Designing an antibody against a sulfur carrier protein

How can antibody loops grip a surface that mixes greasy patches with charged side chains and exposed backbone? Covering hydrocarbon is generally favorable, but any polar group taken out of water needs a new partner. The target here is the molybdopterin synthase sulfur carrier subunit from Carboxydothermus, and the binder is an antibody Fv.

Target: MSNISVQVKVDNFLLKNSLRLKACHEIVEVPELSSISTLLEIIGLNKDLISFVTVNGERKDLAYKLQENDVVAFYPYISGG

Starting design: VH: QVQLVQSGAEVKKPGSSVKVSCKASGGTFRNSVWSWVRQAPGQGLEWMGWIVPIFGLKNYAQKFQGRVIITADESSNTAYMELNSLKSEDTAVYYCAKSDFGSYSSYSYSPSPYSDIWGQGTMVTVSS VL: DIVLTQTPLSLPVSLGDQASISCRSSQSLLNKFGVNYLHWYLQKPGQSPKLLIYKASNRASGVPDRFSGSGSGTDFTLKISRVEAEDLGVYFCSQSSSKGGRTFGAGTKLELK

In silico complex, binder last:
């Protein structure tokens, strides 16, 4: 009754490390007022794997409150040496 | 099957408070949105607010801000709605409704099936 | 808040008739991903509302296929292909968009002529 829809974008590495995502681009329903941190819990993706996140192309922190129609892209750490 | 059972009818005086309970007979408590809706006699439906227990999220309709408190108790699988400073216009049947989110089948590319289950309703009569 | 306007408010029918109920929203309920946050409920006398159609066109579990929903954006329709006695009662449209709160239409009473 109170859900919003967002699109989640991940690469193949993050997809394999998600408990619930089935594709690299997926529409996910979350409760209204959910943060990006809440979204990570819902899709079963460990935040420690995330280097940064963008919403509609703009970098956001994990406390950002999601809005209907947001496009959320998660980027993993790229290890240096 | 999941059922929502609400507490019994109440007769209240103006200025008092009422607390209505809504107990689920199973299902996922934490991964649910619990909503409260009321219906005055002969009138339509009016949304009051909701709670998402797993994330501690709540929202109240503006009309009820400051008078309504929605809470949940995981150990008893029960949600509560308390309405304070009762007036005669608060006479209504109060419904709880429960919708699941985040079930393992709910995260497909297509939108998840939308489902809600309603309690039987609790009549609250406010009269002097 | 988003206002939902239902027409008609009363719909007298004979059993076996086709019935059509309209719900118009003051703002679009369609999101960028093609989801319409418009739902239909039936409330029989003395009972709680029951979900019939969710997200404009999807039948809830156990709802007969004589019920269908259509429309998008601001204009939505519920149709019953052949009215049965168990279909009598008050039909509500409801919206769950995050833009304007949660609201309900005033209801349409489906009743025998």

Binder residues are marked HC (heavy chain) or LC (light chain), and unmarked residues are the target's. Numbering is sequential along each chain. All structures and changes in binding are predictions, and none has been measured. Each mutant is built from the running best, initially the starting design, and compared with it.

What do HC Tyr107Thr and HC Tyr114Phe do? Predicted binding is about the same, so neither is kept. In CDR-H3, HC 107 has no steady contact either way, while HC Phe114 rests against Met1 as the tyrosine did, suggesting that the hydroxyl is dispensable.

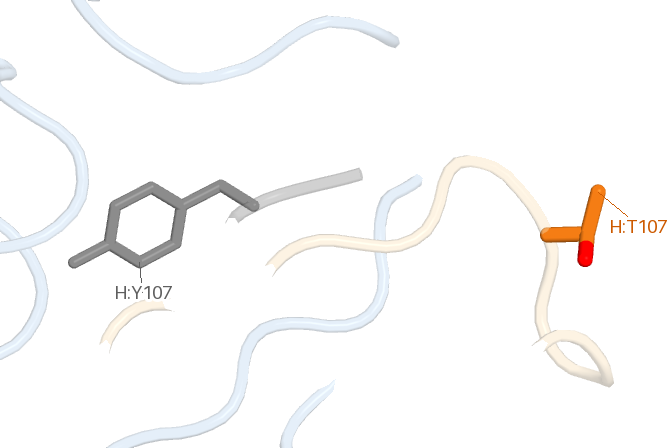
HC Tyr107Thr, with the old side chain gray, the new one orange, and no target residue (otherwise blue) close enough to draw. Each close-up shows one of several predicted models, with close polar atoms joined by dashes; a bond that most other predictions lack is treated as absent in the text.

How does HC Ser108Thr with LC Phe33Tyr fare? The modelled interaction hardly changes, and the starting design stays. The new CDR-L1 ring still covers Ser5, Val6, Gln7, Ile27 and Asn69, adding a hydrogen bond to the Asn69 backbone. HC Thr108 merely grazes Ile27. Small gains may be offset by HC Trp50 losing its packing against Ser2.

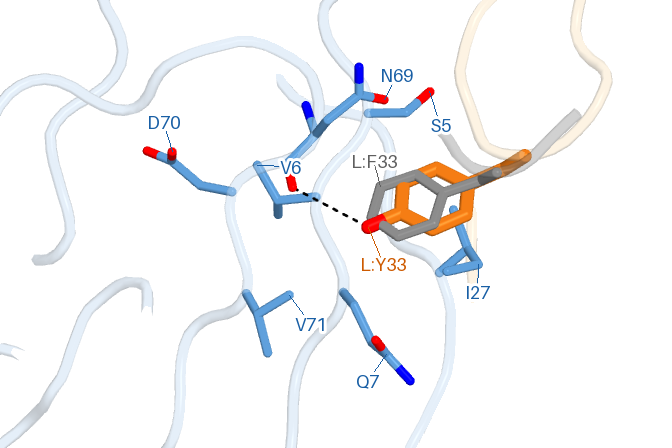
LC Phe33Tyr beside Ser5, Val6, Gln7, Ile27 and Asn69.

What about HC Lys58Gln with LC Tyr37Thr? This mutant is predicted to bind far more weakly, and has no reliable pose. HC Lys58 only brushed Leu33, whereas LC Tyr37, in CDR-L1, hydrogen-bonded to Glu68 and to both backbone and side chain of Ser5. Threonine is probably too short to do the same.

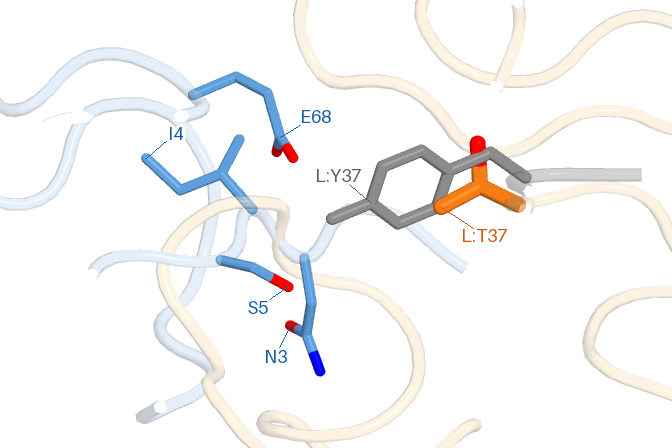
LC Tyr37Thr overlaid on the earlier pose, near Ser5 and Glu68.

And HC Tyr109Phe with LC Tyr37Ser? The pair is far inferior by the score, and its placement is uncertain. HC Tyr109 was only skimming Glu26 and Ile27, so suspicion falls on LC 37: serine keeps a hydroxyl but lacks the ring that carries it to the target.

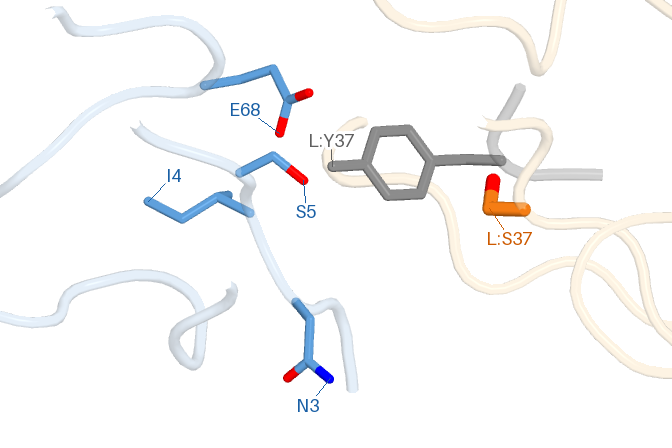
LC Tyr37Ser near Ser5 and Glu68.

What follows from HC Ser35Ile and LC Phe33Gly? They are predicted to diminish binding greatly, leaving no dependable pose. Glycine removes the ring that lay across the target's strands, a likely cost, though isoleucine at HC 35, previously without steady contact, could also disturb the antibody itself.

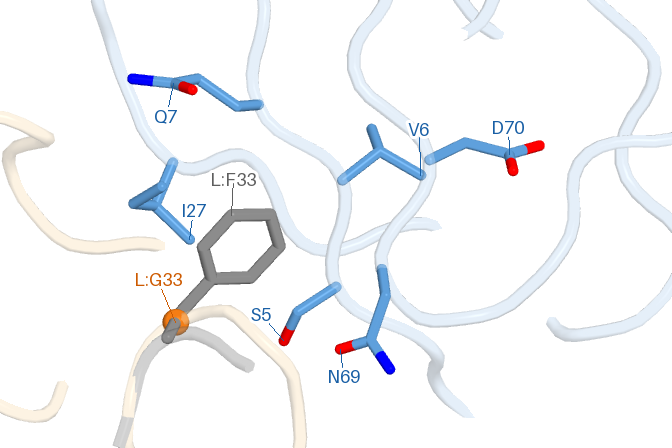
LC Phe33Gly overlaid on the earlier pose, near Ser5, Val6, Gln7 and Ile27.

How do HC Ser108Val and LC Phe33Met compare? The modelled interaction gets weaker, and the pose is unresolved. HC Ser108 had no steady contact to lose. Methionine is hydrophobic but flexible, so the patch under LC 33 may prefer a flat ring, as phenylalanine and tyrosine provide.

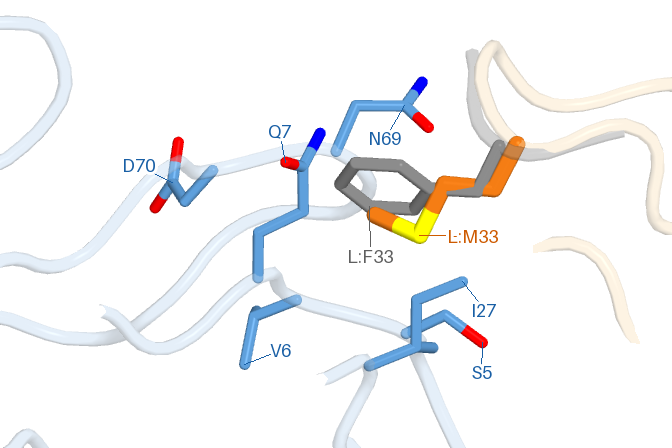
LC Phe33Met near Ser5, Val6, Gln7 and Ile27.

What happens with HC Gly102Tyr and LC Tyr37Gln? Predicted binding is far weaker, with no trustworthy pose. Glutamine can donate hydrogen bonds but may fall short of Ser5 and Glu68. The bulk added at HC 102, which had no steady contact, could also contribute.

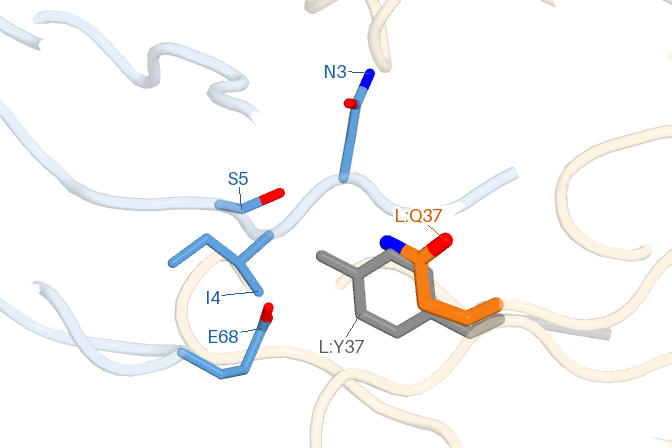
LC Tyr37Gln overlaid on the earlier pose, near Ser5 and Glu68.

Where do HC Ile54Arg and HC Tyr107Leu lead? The mutant is predicted to bind more tightly and becomes the running best. Neither old residue had a steady contact. HC Arg54, in CDR-H2, now just reaches Glu41, a suitable charge partner, while HC Leu107 still holds nothing steadily. These contacts do not explain the gain.

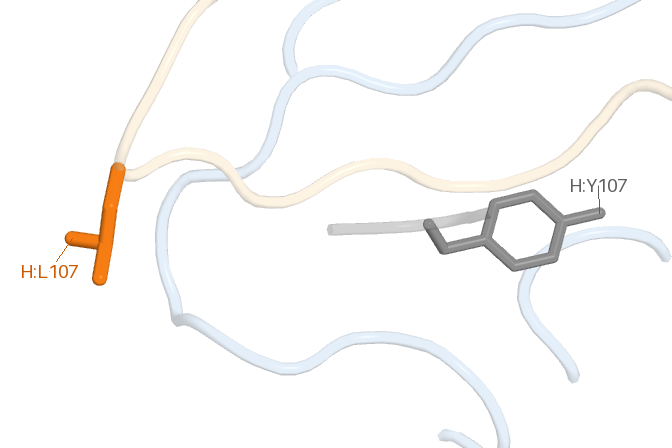
HC Tyr107Leu, with the old binder overlaid on the new pose and no target residue close enough to draw.

What is the effect of HC Val33Leu with LC Ser97Leu? They are predicted to boost binding, and both are carried forward. In CDR-H1, valine only grazed Asn3, while the longer leucine sits against Ser2. LC 97 has no steady contact before or after, but LC His39 and LC Tyr54 now close around Met1. A snugger fit around the target's N-terminus may be the reason.

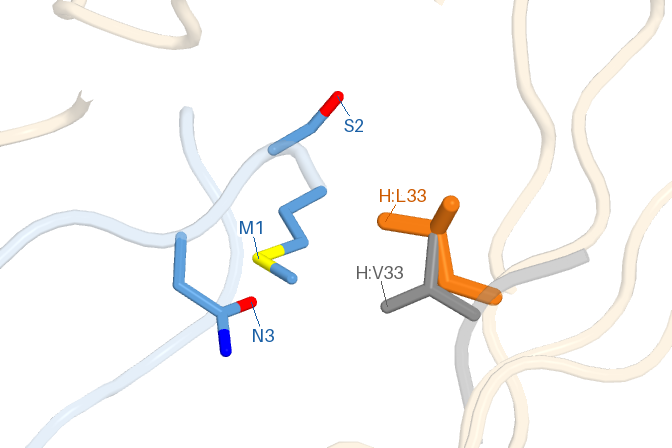
HC Val33Leu beside Met1, Ser2 and Asn3.

How do LC Ser96His and LC Ser98Trp perform? They are inferior by the score and are dropped. In CDR-L3, LC 96 still meets Met1, but tryptophan gives up serine's hydrogen bond to Glu32 and finds no steady replacement. LC His39 and LC Tyr54 also release Met1, suggesting crowding.

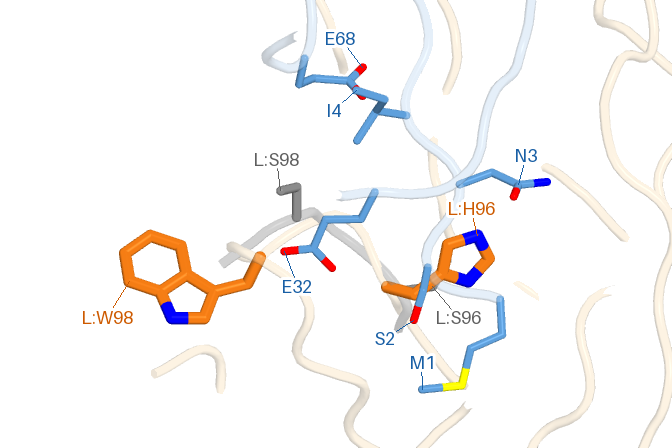
LC Ser96His and LC Ser98Trp near Met1, Ser2 and Glu32.

What comes of LC Tyr54Trp with LC Ser96Met? The mutant is predicted to bind more weakly, and its pose shifts. LC Met96 keeps touching Met1, but framework position LC 54 and LC His39 lose it, and LC Arg102 loses its hydrogen bond to the Met1 backbone. Larger side chains may not fit here.

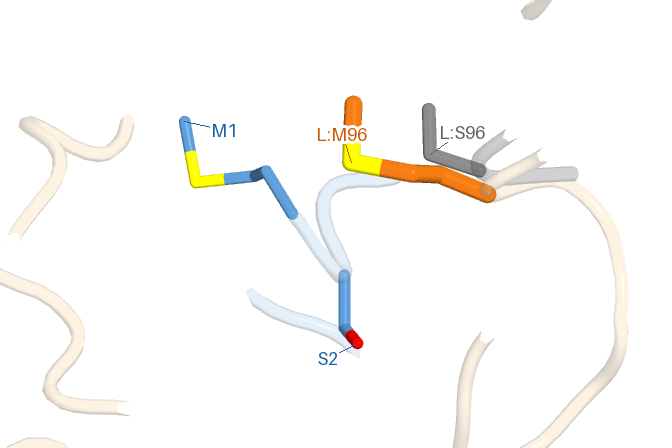
LC Ser96Met beside Met1 and Ser2.

How about HC Tyr114Val with LC Arg102Val? The modelled interaction gets much weaker. HC Val114 scarcely reaches Met1, which the ring covered. LC Val102, in CDR-L3, lies against Met1 and Ser2 but cannot supply arginine's hydrogen bond. The pose moves, and HC Trp50 lets go of Ser2. Either mutation could be responsible.

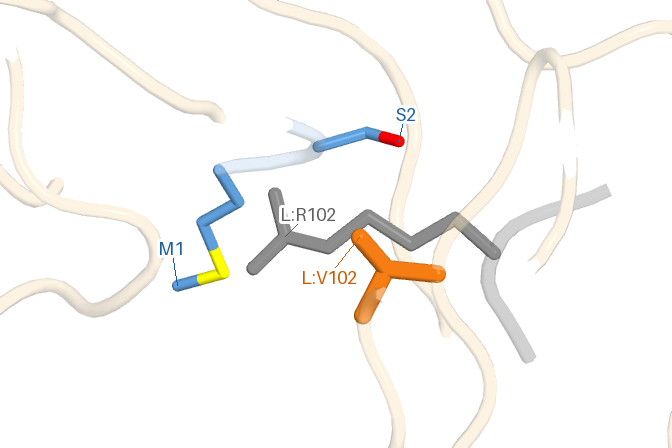
LC Arg102Val beside Met1 and Ser2.

What do HC Tyr109His and LC Val35Asp bring? They are predicted to diminish binding sharply. Histidine sits more closely against Ile27 than tyrosine did, but LC 35, which only brushed Ser5, now puts a negative charge near Glu29. Repulsion is a plausible cause, and some contacts with Met1 and Ser2 also disappear.

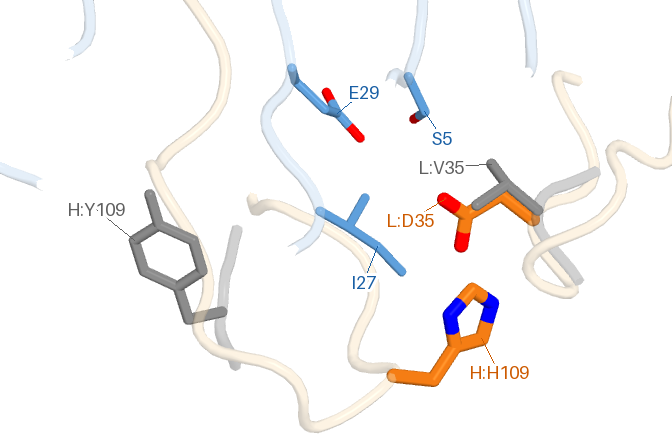
HC Tyr109His and LC Val35Asp near Ser5, Ile27 and Glu29, with the old binder overlaid on the new pose.

What changes with HC Gly102Leu and HC Asp116Glu? This mutant is predicted to bind far more tightly and becomes the running best. Neither old residue had a steady contact. Leucine now leans on Arg20, whose long hydrocarbon stem suits a nonpolar neighbor, while glutamate just brushes Met1. HC Tyr109 also settles against Arg20, and the HC Ser106 backbone hydrogen-bonds to Lys22. CDR-H3 appears better seated, though neither mutation is tested alone.

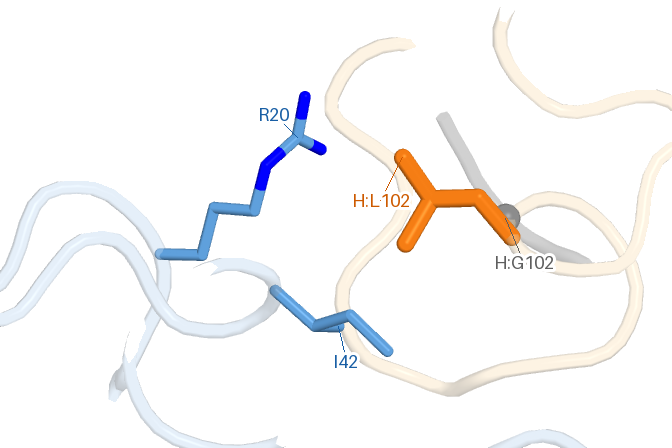
HC Gly102Leu beside Arg20 and Ile42.

How does HC Tyr109Asp with LC Tyr37Arg fare? Predicted binding is essentially unchanged, so the running best stays. Aspartate trades packing on Leu19 and Arg20, and a hydrogen bond to the Leu19 backbone, for a salt bridge with Arg20. Arginine keeps a hydrogen bond to Ser5, adds one to the Asn3 backbone, and pairs with Glu29 and Glu68. LC 37 thus seems to need a long hydrogen-bond donor, not necessarily a ring.

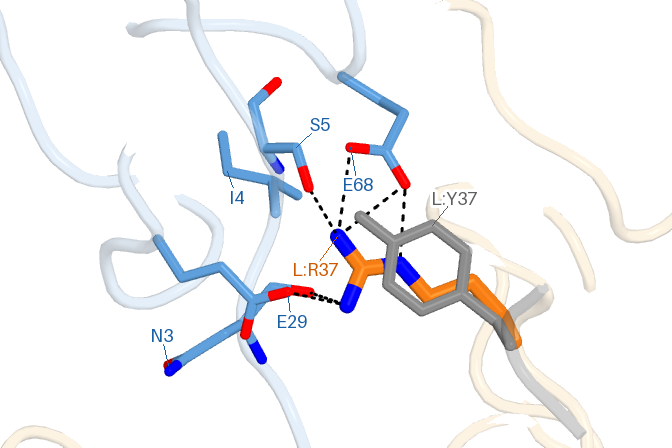
LC Tyr37Arg among Asn3, Ile4, Ser5, Glu29 and Glu68.

And HC Leu102Met with LC Tyr37Asp? The pair is far inferior by the score and yields no reliable pose. Aspartate is short and would face the like-charged Glu68, where tyrosine formed a hydrogen bond. Whether methionine could replace leucine against Arg20 remains unknown.

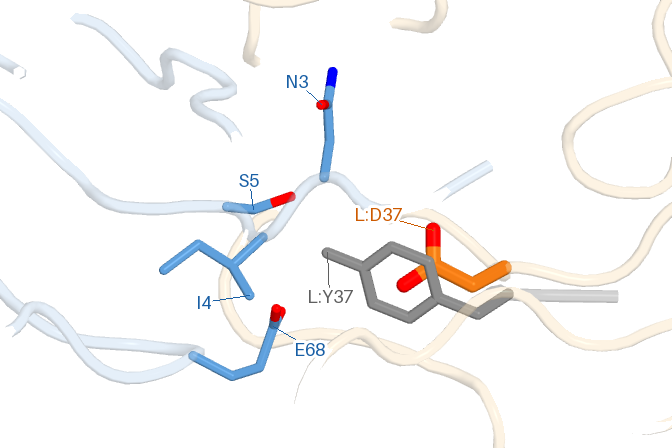
LC Tyr37Asp overlaid on the earlier pose, near Ser5 and Glu68.

What results from HC Leu102Val and HC Tyr104Phe? The modelled interaction gets weaker. Phenylalanine nestles against Arg20, Val28, Ile42 and Ile43, where tyrosine had only skimmed Asn3 and Glu29. Yet the shorter valine hardly reaches Arg20, HC Ser106 loses Lys22, and HC Leu107 loses the packing it has acquired on Ile43. The new contacts apparently do not repay these losses.

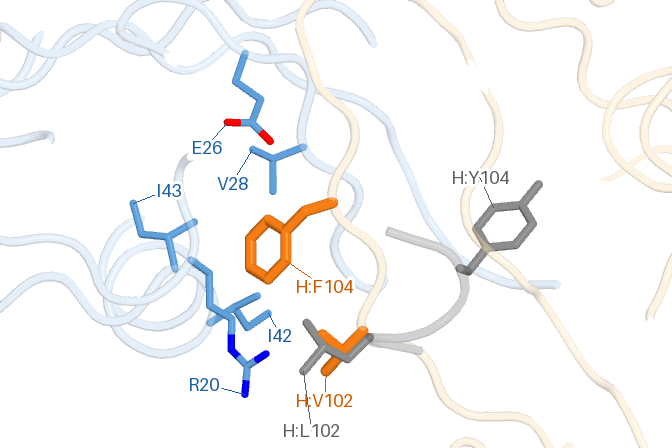
HC Leu102Val and HC Tyr104Phe near Arg20, Val28, Ile42 and Ile43, with the old binder overlaid on the new pose.

What do LC Tyr54Asn and LC Arg102Ile do? The mutant is predicted to bind much more weakly. Asparagine loses tyrosine's contact with Met1, and isoleucine offers packing in place of the hydrogen bond to its backbone. CDR-H3 contacts with Arg20, Lys22 and Ile43 also vanish, so the disturbance seems to spread.

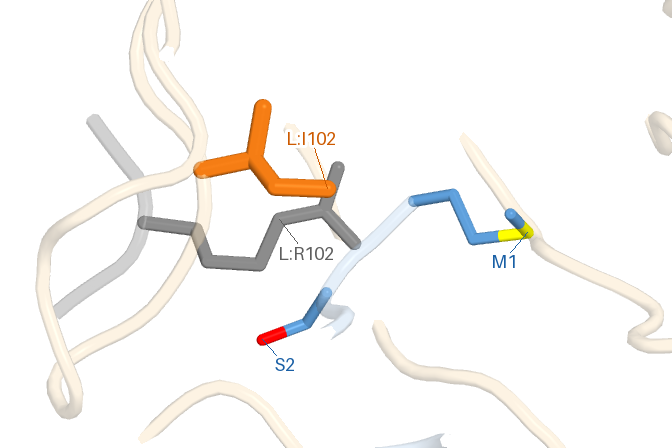
LC Arg102Ile beside Met1 and Ser2.

The best design overall carries HC Val33Leu, HC Ile54Arg, HC Gly102Leu, HC Tyr107Leu, HC Asp116Glu and LC Ser97Leu. It is predicted to bind far more tightly than the starting design, with a confidently modelled interface.

Final design: VH: QVQLVQSGAEVKKPGSSVKVSCKASGGTFRNSLWSWVRQAPGQGLEWMGWIVPRFGLKNYAQKFQGRVIITADESSNTAYMELNSLKSEDTAVYYCAKSDFLSYSSLSYSPSPYSEIWGQGTMVTVSS VL: DIVLTQTPLSLPVSLGDQASISCRSSQSLLNKFGVNYLHWYLQKPGQSPKLLIYKASNRASGVPDRFSGSGSGTDFTLKISRVEAEDLGVYFCSQSLSKGGRTFGAGTKLELK

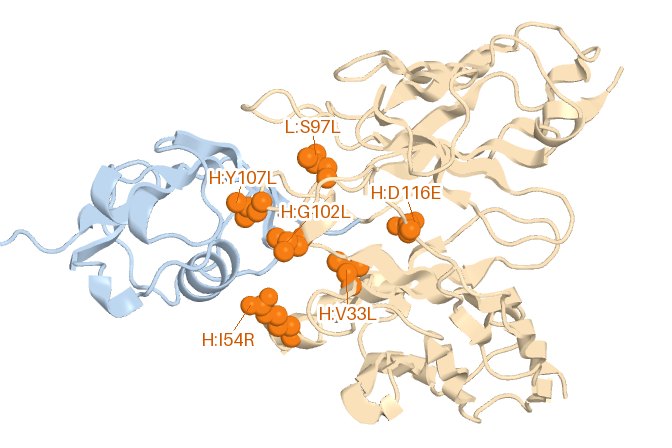
The final complex, with the target pale blue, the binder pale orange, and side chains that differ from the start as orange spheres.

What does this target want? Since mutations came in pairs, individual preferences are inferences. The predictions favor an aromatic ring at LC 33 over the target's strands, and a long donor, tyrosine or arginine, at LC 37 facing Ser5 and Glu68. Around Met1 and Ser2, they favor a ring at HC 114, leucine at HC 33, tyrosine at LC 54 and arginine at LC 102, with serines at LC 96 and LC 98. Leucines at HC 102 and HC 107 suit Arg20 and its hydrophobic neighbors. HC Trp50, HC Phe55 and HC Phe101 cover Leu33, Ile42 and Pro31 in the model, but were never varied. The predictions disfavor shortening LC 37, removing the LC 33 ring, crowding Met1, trading its backbone hydrogen bond for hydrocarbon, and placing acidic side chains near Glu29 or Glu68.